Varying a minibinder against a DUF968 protein

A histidine sits in a loop of the target, a DUF968 domain-containing protein from Hyphomicrobiales, just after a serine, a glycine and a threonine. A helical minibinder of 68 residues was modelled against this loop and a nearby helix. Nothing here was measured: the structures were predicted, and every outcome came from comparing the computed interfaces.

Target sequence: MASRVNQPSSAFATSRRARDVEAVKDPRHLAWIRTLPSVISGTHGCVAAHINFADRRYGKPERGKSKKADDRFVLPITPWEHTDGPDAQHRTGKEKAWWAARGIDATTLANDLWRVSGDTEAAMAILRETWRQRSRLRRPMQGGAC

Starting binder: MSERERLARKIREHIGFLDVVSEEESYSPEMVEIHEMELERFRRAAEALGADFSEEIRVIEERLRAAR

The predicted pose of the binder on its target:
Amino acid sequence: MASRVNQPSSAFATSRRARDVEAVKDPRHLAWIRTLPSVISGTHGCVAAHINFADRRYGKPERGKSKKADDRFVLPITPWEHTDGPDAQHRTGKEKAWWAARGIDATTLANDLWRVSGDTEAAMAILRETWRQRSRLRRPMQGGAC
Amino acid sequence: MSERERLARKIREHIGFLDVVSEEESYSPEMVEIHEMELERFRRAAEALGADFSEEIRVIEERLRAAR
Repeated sequence: MASRVNQPSSAFATSRRARDVEAVKDPRHLAWIRTLPSVISGTHGCVAAHINFADRRYGKPERGKSKKADDRFVLPITPWEHTDGPDAQHRTGKEKAWWAARGIDATTLANDLWRVSGDTEAAMAILRETWRQRSRLRRPMQGGAC
Repeated sequence: MSERERLARKIREHIGFLDVVSEEESYSPEMVEIHEMELERFRRAAEALGADFSEEIRVIEERLRAAR
């Protein structure tokens, strides 16, 4: 079978977008994320939920129709939080707003967990600080006794 | 790591969450419900393994009662 080719070198305009970073595939990281407690509720049984919106701080493009998921940008949340519950992320259709309403900078937190992938003690320190910060943001009005 | 050791780790991590938040605020009804479901999962897993986590489970129960 003859190989084809009269492939001309394509000389066309170079105004296409720069693509500096290929999406990372890391199934070991995903498996490890699934062992962590939820960044929302501290409960177990999590999925590795991909962050789909863009973030220029990390060179992260938006996950589009033809773009592969980048396994660096995942967070542990339960199926109840992700898909099944009445306030689940999937039900809103507004992923970025969903994280913002919960006081989480999702891509920063995901990057922090990626940097310590496999080190559960380091991850738990990151999660405890996240939960503490979220607890302070959700603190009810000071009680009426004073 | 054995299944018993994995369960013990999950329970300790969960108590660590409760320690961070339990003395600073009451839980919403939704948060209480989520944590009661998790406690029930721990009970079922301990029974399935024939493992005694009754002390750790009582700590979680006490934290949830205080948070109501």

Each trial mutated the best binder so far, called the parent sequence.

The first trial put leucine in place of Glu13, a residue of the binder's first helix that hydrogen-bonded to target His44 and lay against target Met124. The variant ranked worse and could not be placed reliably on the target. Losing the hydrogen bond may have contributed.

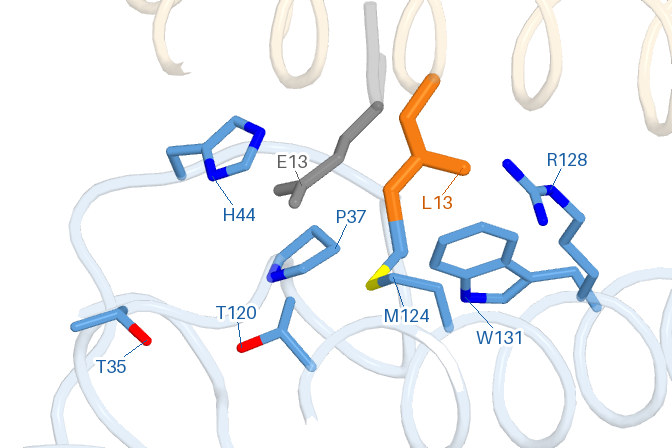
Leucine (orange) in place of Glu13 (gray), with target residues including His44 and Met124 in blue. In every panel, a dashed line is a polar contact in that particular model; some don't hold up in repeat predictions, and the text doesn't count them.

Next came phenylalanine in place of Glu38, which reached from the third helix to touch target Thr43 and hydrogen-bond to the backbone and side chain of target His44. The calculation disfavored it. No dependable pose emerged, but a phenyl ring cannot make those bonds, which probably mattered.

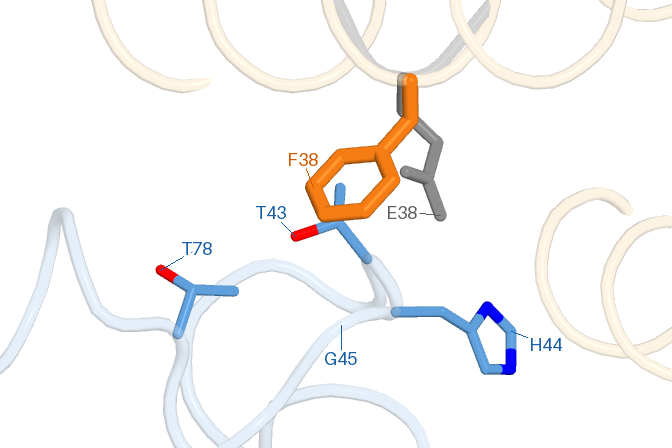
Phenylalanine in place of Glu38, overlaid on the parent's pose beside target Thr43 and His44.

The third trial combined leucine in place of Arg9, isoleucine in place of Glu24 and aspartate in place of Glu38, the partner of target His44. Arg9 had only grazed target Thr120, and Glu24 target Ser135 and Arg136. This variant came out far behind in the prediction, its placement uncertain. Aspartate may have been too short to reach the loop, though its effect was not isolated.

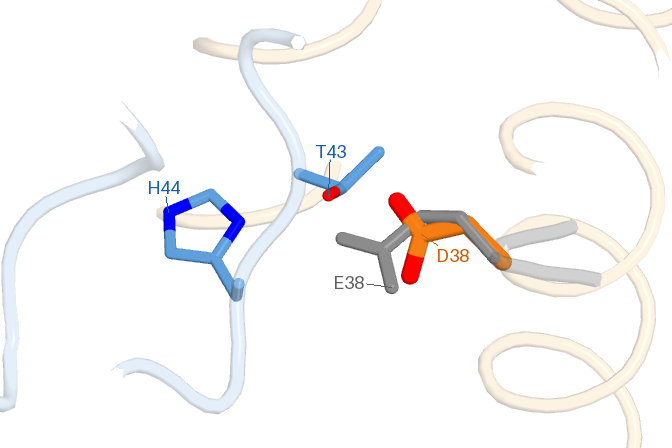
Aspartate in place of Glu38, overlaid on the parent's pose near target Thr43 and His44.

The first helix then received glutamine in place of Glu13, methionine in place of Phe17 and leucine in place of Val20. On the target, Glu13 had met His44 and Met124; Phe17 had covered Ser41, Gly42 and Trp131; and Val20 had touched Arg128, Trp131 and Arg132. The set ranked far worse and gave no trustworthy pose. Reshaping the packing around the tryptophan was one possible cause.

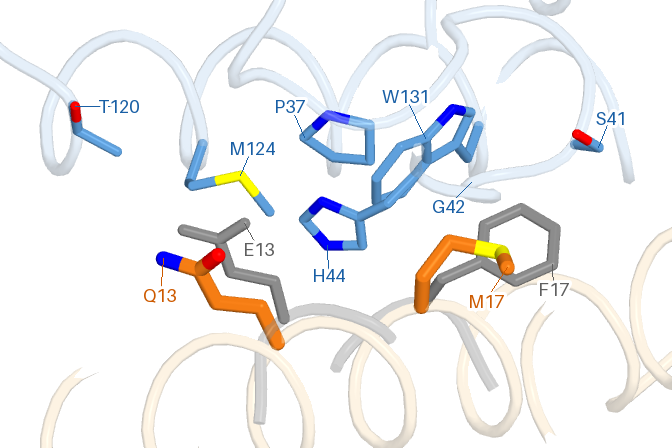
Methionine in place of Phe17 and glutamine in place of Glu13, with target Ser41, Gly42, His44 and Trp131.

Asparagine in place of Phe42 altered a third-helix residue that only brushed target His44. It was predicted to weaken binding greatly, and the pose was unresolved. So faint a contact did not explain the loss; perhaps the ring supported the binder's own fold.

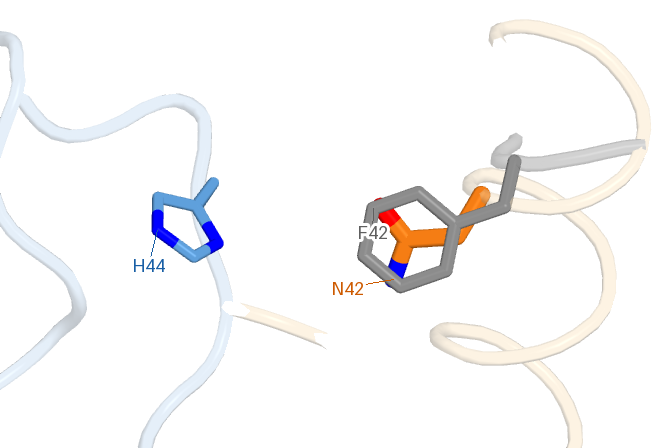
Asparagine in place of Phe42, overlaid on the parent's pose near target His44.

Glutamine in place of Glu24 removed a charge from the second helix, at the fringe of target Ser135 and Arg136. The ranking was about the same, and the parent sequence stayed. Glutamine rested against target Ser135, apparently to little effect.

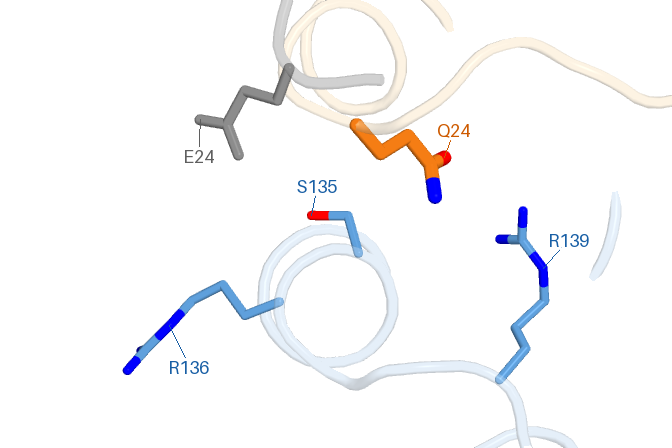
Glutamine in place of Glu24, with target Ser135, Arg136 and Arg139.

Arginine in place of Glu13 reversed the charge beside target His44 and Met124. The result was a predicted loss, without a reliable pose. The long side chain may have been hard to accommodate.

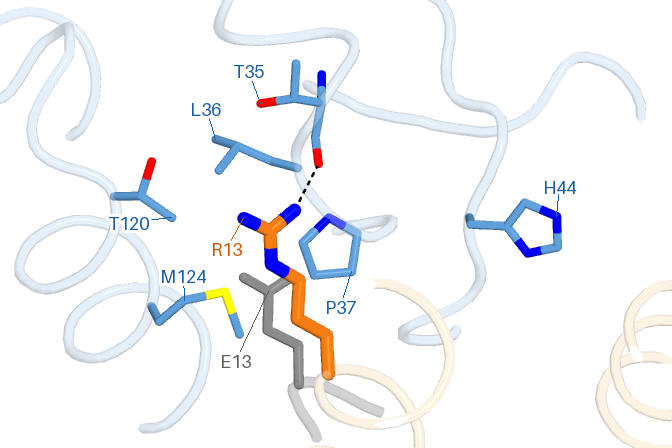
Arginine in place of Glu13, with target Pro37, His44 and Met124.

Aspartate in place of Glu13 offered the same target residues a shorter acid. It ranked worse, and its placement was uncertain. Negative charge alone, it seemed, did not satisfy this position.

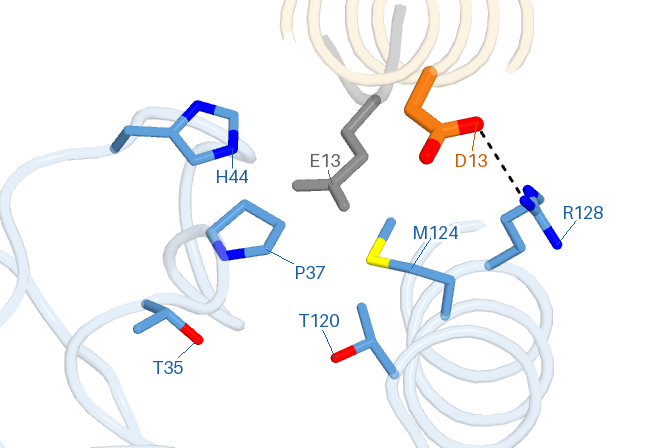
Aspartate in place of Glu13, with target His44, Met124 and Arg128.

The ninth trial put phenylalanine in place of His14, a first-helix residue that hydrogen-bonded to the backbone of target Gly42 and touched target Thr43. It came out far ahead in the prediction and became the parent sequence. The new ring lay against both residues, and binder Val21 gained a contact with target Trp131. Glycine leaves the backbone exposed, and covering it with a larger, nonpolar ring was probably worth more than the hydrogen bond.

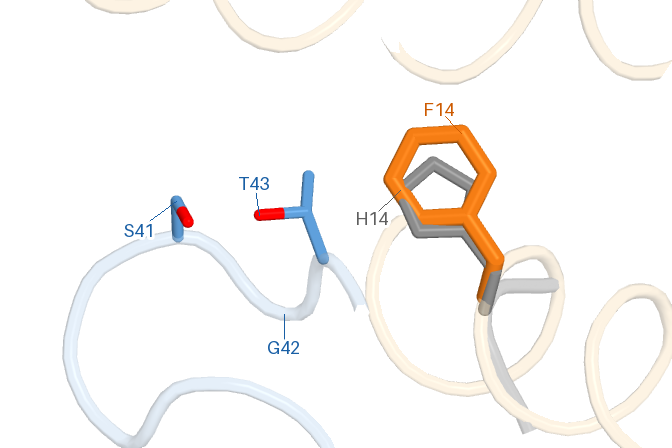
Phenylalanine in place of His14, with target Ser41, Gly42 and Thr43.

On that background came valine in place of Glu13, which still bonded to target His44 and touched target Met124. The calculation strongly favored it, and it was carried forward. Valine settled against target Pro37. In the third helix, Glu30 gained a salt bridge to target Arg102, Ile34 met target Glu81, and Met37 met target Trp80. A compact nonpolar residue may have let the binder seat more fully than the longer leucine and arginine or the charged aspartate did, although those were tried before Phe14 was present.

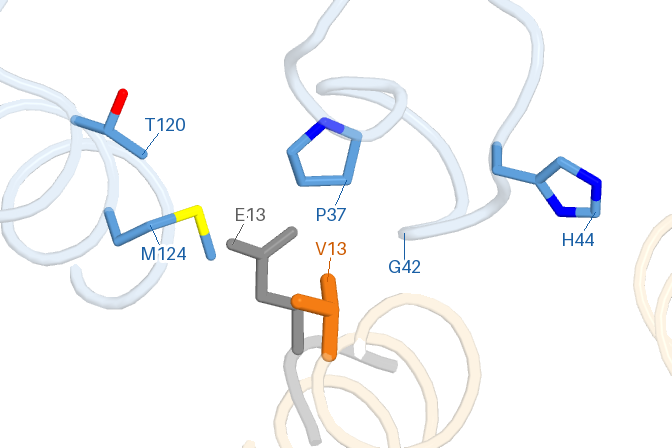
Valine in place of Glu13, with target Pro37, His44 and Met124.

Leucine in place of Glu38 followed, where the glutamate still touched target Thr43 and hydrogen-bonded to target His44. The predicted loss was large. Leucine touched the histidine without bonding to it, and the binder shifted: Lys10 left target His44, Val13 traded target Pro37 for Met124, and Phe14 traded target Thr43 for Pro37. A new salt bridge from Arg9 to target Glu121 did not compensate. The glutamate's hydrogen bonds likely held the binder in register, consistent with the phenylalanine and aspartate variants.

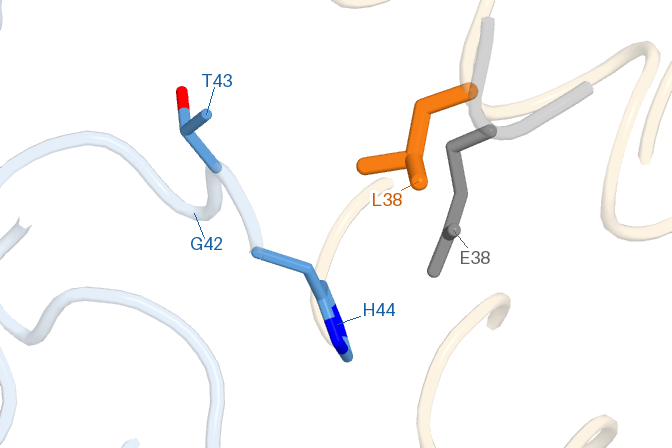
Leucine in place of Glu38 near target Thr43 and His44, with the parent overlaid on the new pose.

Tyrosine in place of Met31 changed a third-helix residue lying against target Ile40 and Ser41. The prediction stayed about level, and methionine was retained. Tyrosine still touched target Ser41 and hydrogen-bonded to target Arg134 and the backbone of target Ile40. Those bonds may only have repaid the cost of taking polar groups out of water.

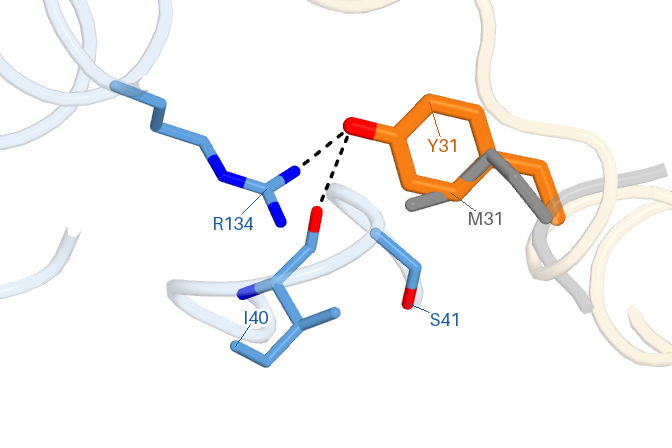
Tyrosine in place of Met31, with target Ile40, Ser41 and Arg134.

The next trial put tyrosine in place of Glu30, which paired with target Arg102 but also sat against the like-charged target Asp87. It ranked far worse. The ring leaned on target Pro86 and Asp87, the salt bridge vanished, and binder Ile34 lost target Glu81. Attraction to the arginine had probably outweighed repulsion from the aspartate.

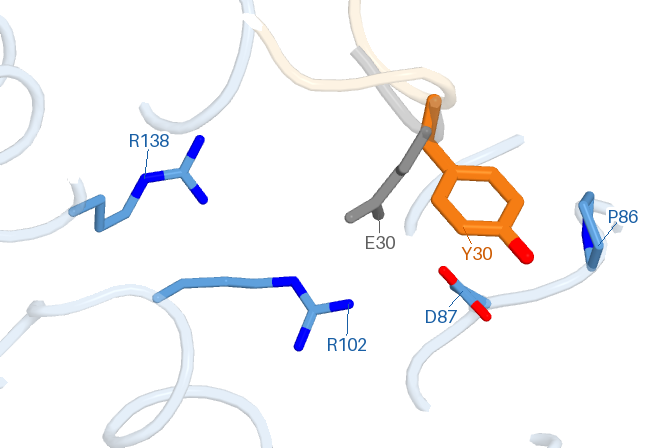
Tyrosine in place of Glu30, with target Pro86, Asp87 and Arg102.

Valine in place of Phe17, glycine in place of Glu33 and threonine in place of Ile34 were tried together. Phe17 had covered target Ser41, Gly42 and Trp131, while the other two touched target Trp80, with Ile34 also reaching target Glu81. The combination was predicted to weaken binding sharply and left no credible pose. Smaller side chains probably stripped packing from both tryptophans, and glycine may have loosened the helix, but these effects could not be separated.

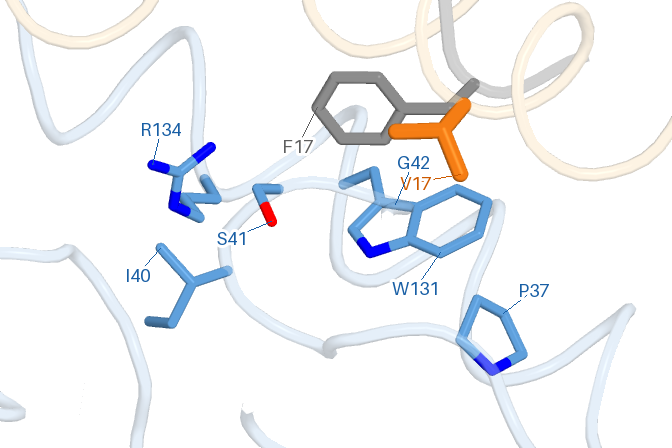
Valine in place of Phe17, overlaid on the parent's pose near target Ser41, Gly42 and Trp131.

Another trial joined tyrosine in place of Phe17, glutamine in place of Tyr27 and histidine in place of Arg41. Phe17 lay on target Ser41, Gly42 and Trp131; Tyr27, in the second helix, had no lasting target contact; and Arg41, in the third, touched target His44 and bonded to its backbone. The variant ranked better and became the parent sequence. Tyr17 kept the old ring's contacts, Gln27 found no steady partner, and His41 packed against and hydrogen-bonded to target His44. Binder His35 lost its bond to the backbone of target Ser41, and Phe42 its contact with target His44. The histidine pairing may have helped, but the gain belonged to the three mutations together.

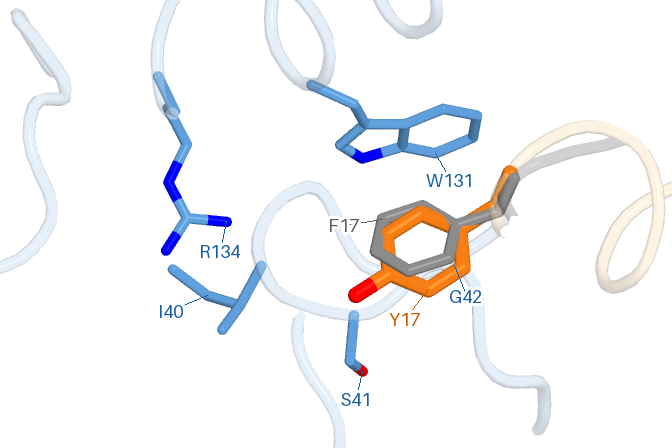
Tyrosine in place of Phe17, with target Ser41, Gly42, Trp131 and Arg134.

Then came tyrosine in place of Glu24, aspartate in place of Glu33 and leucine in place of Met37. Glu24 had skimmed target Arg139, and the other two had rested on target Trp80, with Glu33 near the like-charged target Asp87. The set came out behind in the prediction. Tyr24 lay against target Ser135 and Arg136, and Leu37 kept target Trp80, but Asp33 made no lasting contact. Phe14, Val21 and His35 regained contacts with target Gly42, Trp131 and Ser41, respectively. The shorter acid's retreat from the tryptophan may have outweighed these additions, though no variant tested it alone.

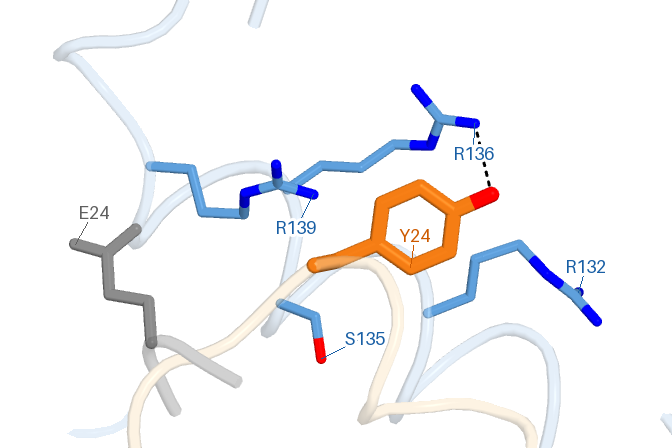
Tyrosine in place of Glu24 near target Ser135, Arg136 and Arg139, with the parent overlaid on the new pose.

The best design overall came from the fifteenth trial and carried Val13, Phe14, Tyr17, Gln27 and His41. It ranked far better than the start, and its interface was predicted with confidence.

Final binder: MSERERLARKIRVFIGYLDVVSEEESQSPEMVEIHEMELEHFRRAAEALGADFSEEIRVIEERLRAAR

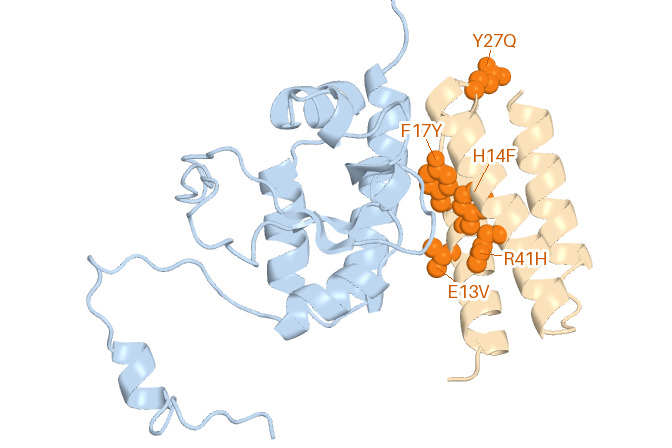
The final complex, with the target pale blue, the binder pale orange and the side chains that differ from the start as orange spheres.

The predictions favored a binder that met target His44 with polar groups and covered the neighboring surface with nonpolar ones. In the first helix, that meant a compact valine at position 13 against target Pro37 and Met124, phenylalanine at 14 over target Thr43, and, on evidence from combined mutations, an aromatic ring at 17 and valine at 20 against target Trp131. In the third helix, it meant glutamate at 38 to hydrogen-bond to target His44, possibly aided by histidine at 41, and glutamate at 30 to pair with target Arg102. Binder Glu33, Ile34 and Met37 covered target Trp80.

The calculation disfavored nonpolar replacements for binder Glu38, tyrosine at 30, asparagine at 42, and leucine, arginine or aspartate at 13, as well as combinations that shortened the side chains facing target Trp80. Extra contacts from binder positions 24 and 31 brought no predicted gain by themselves.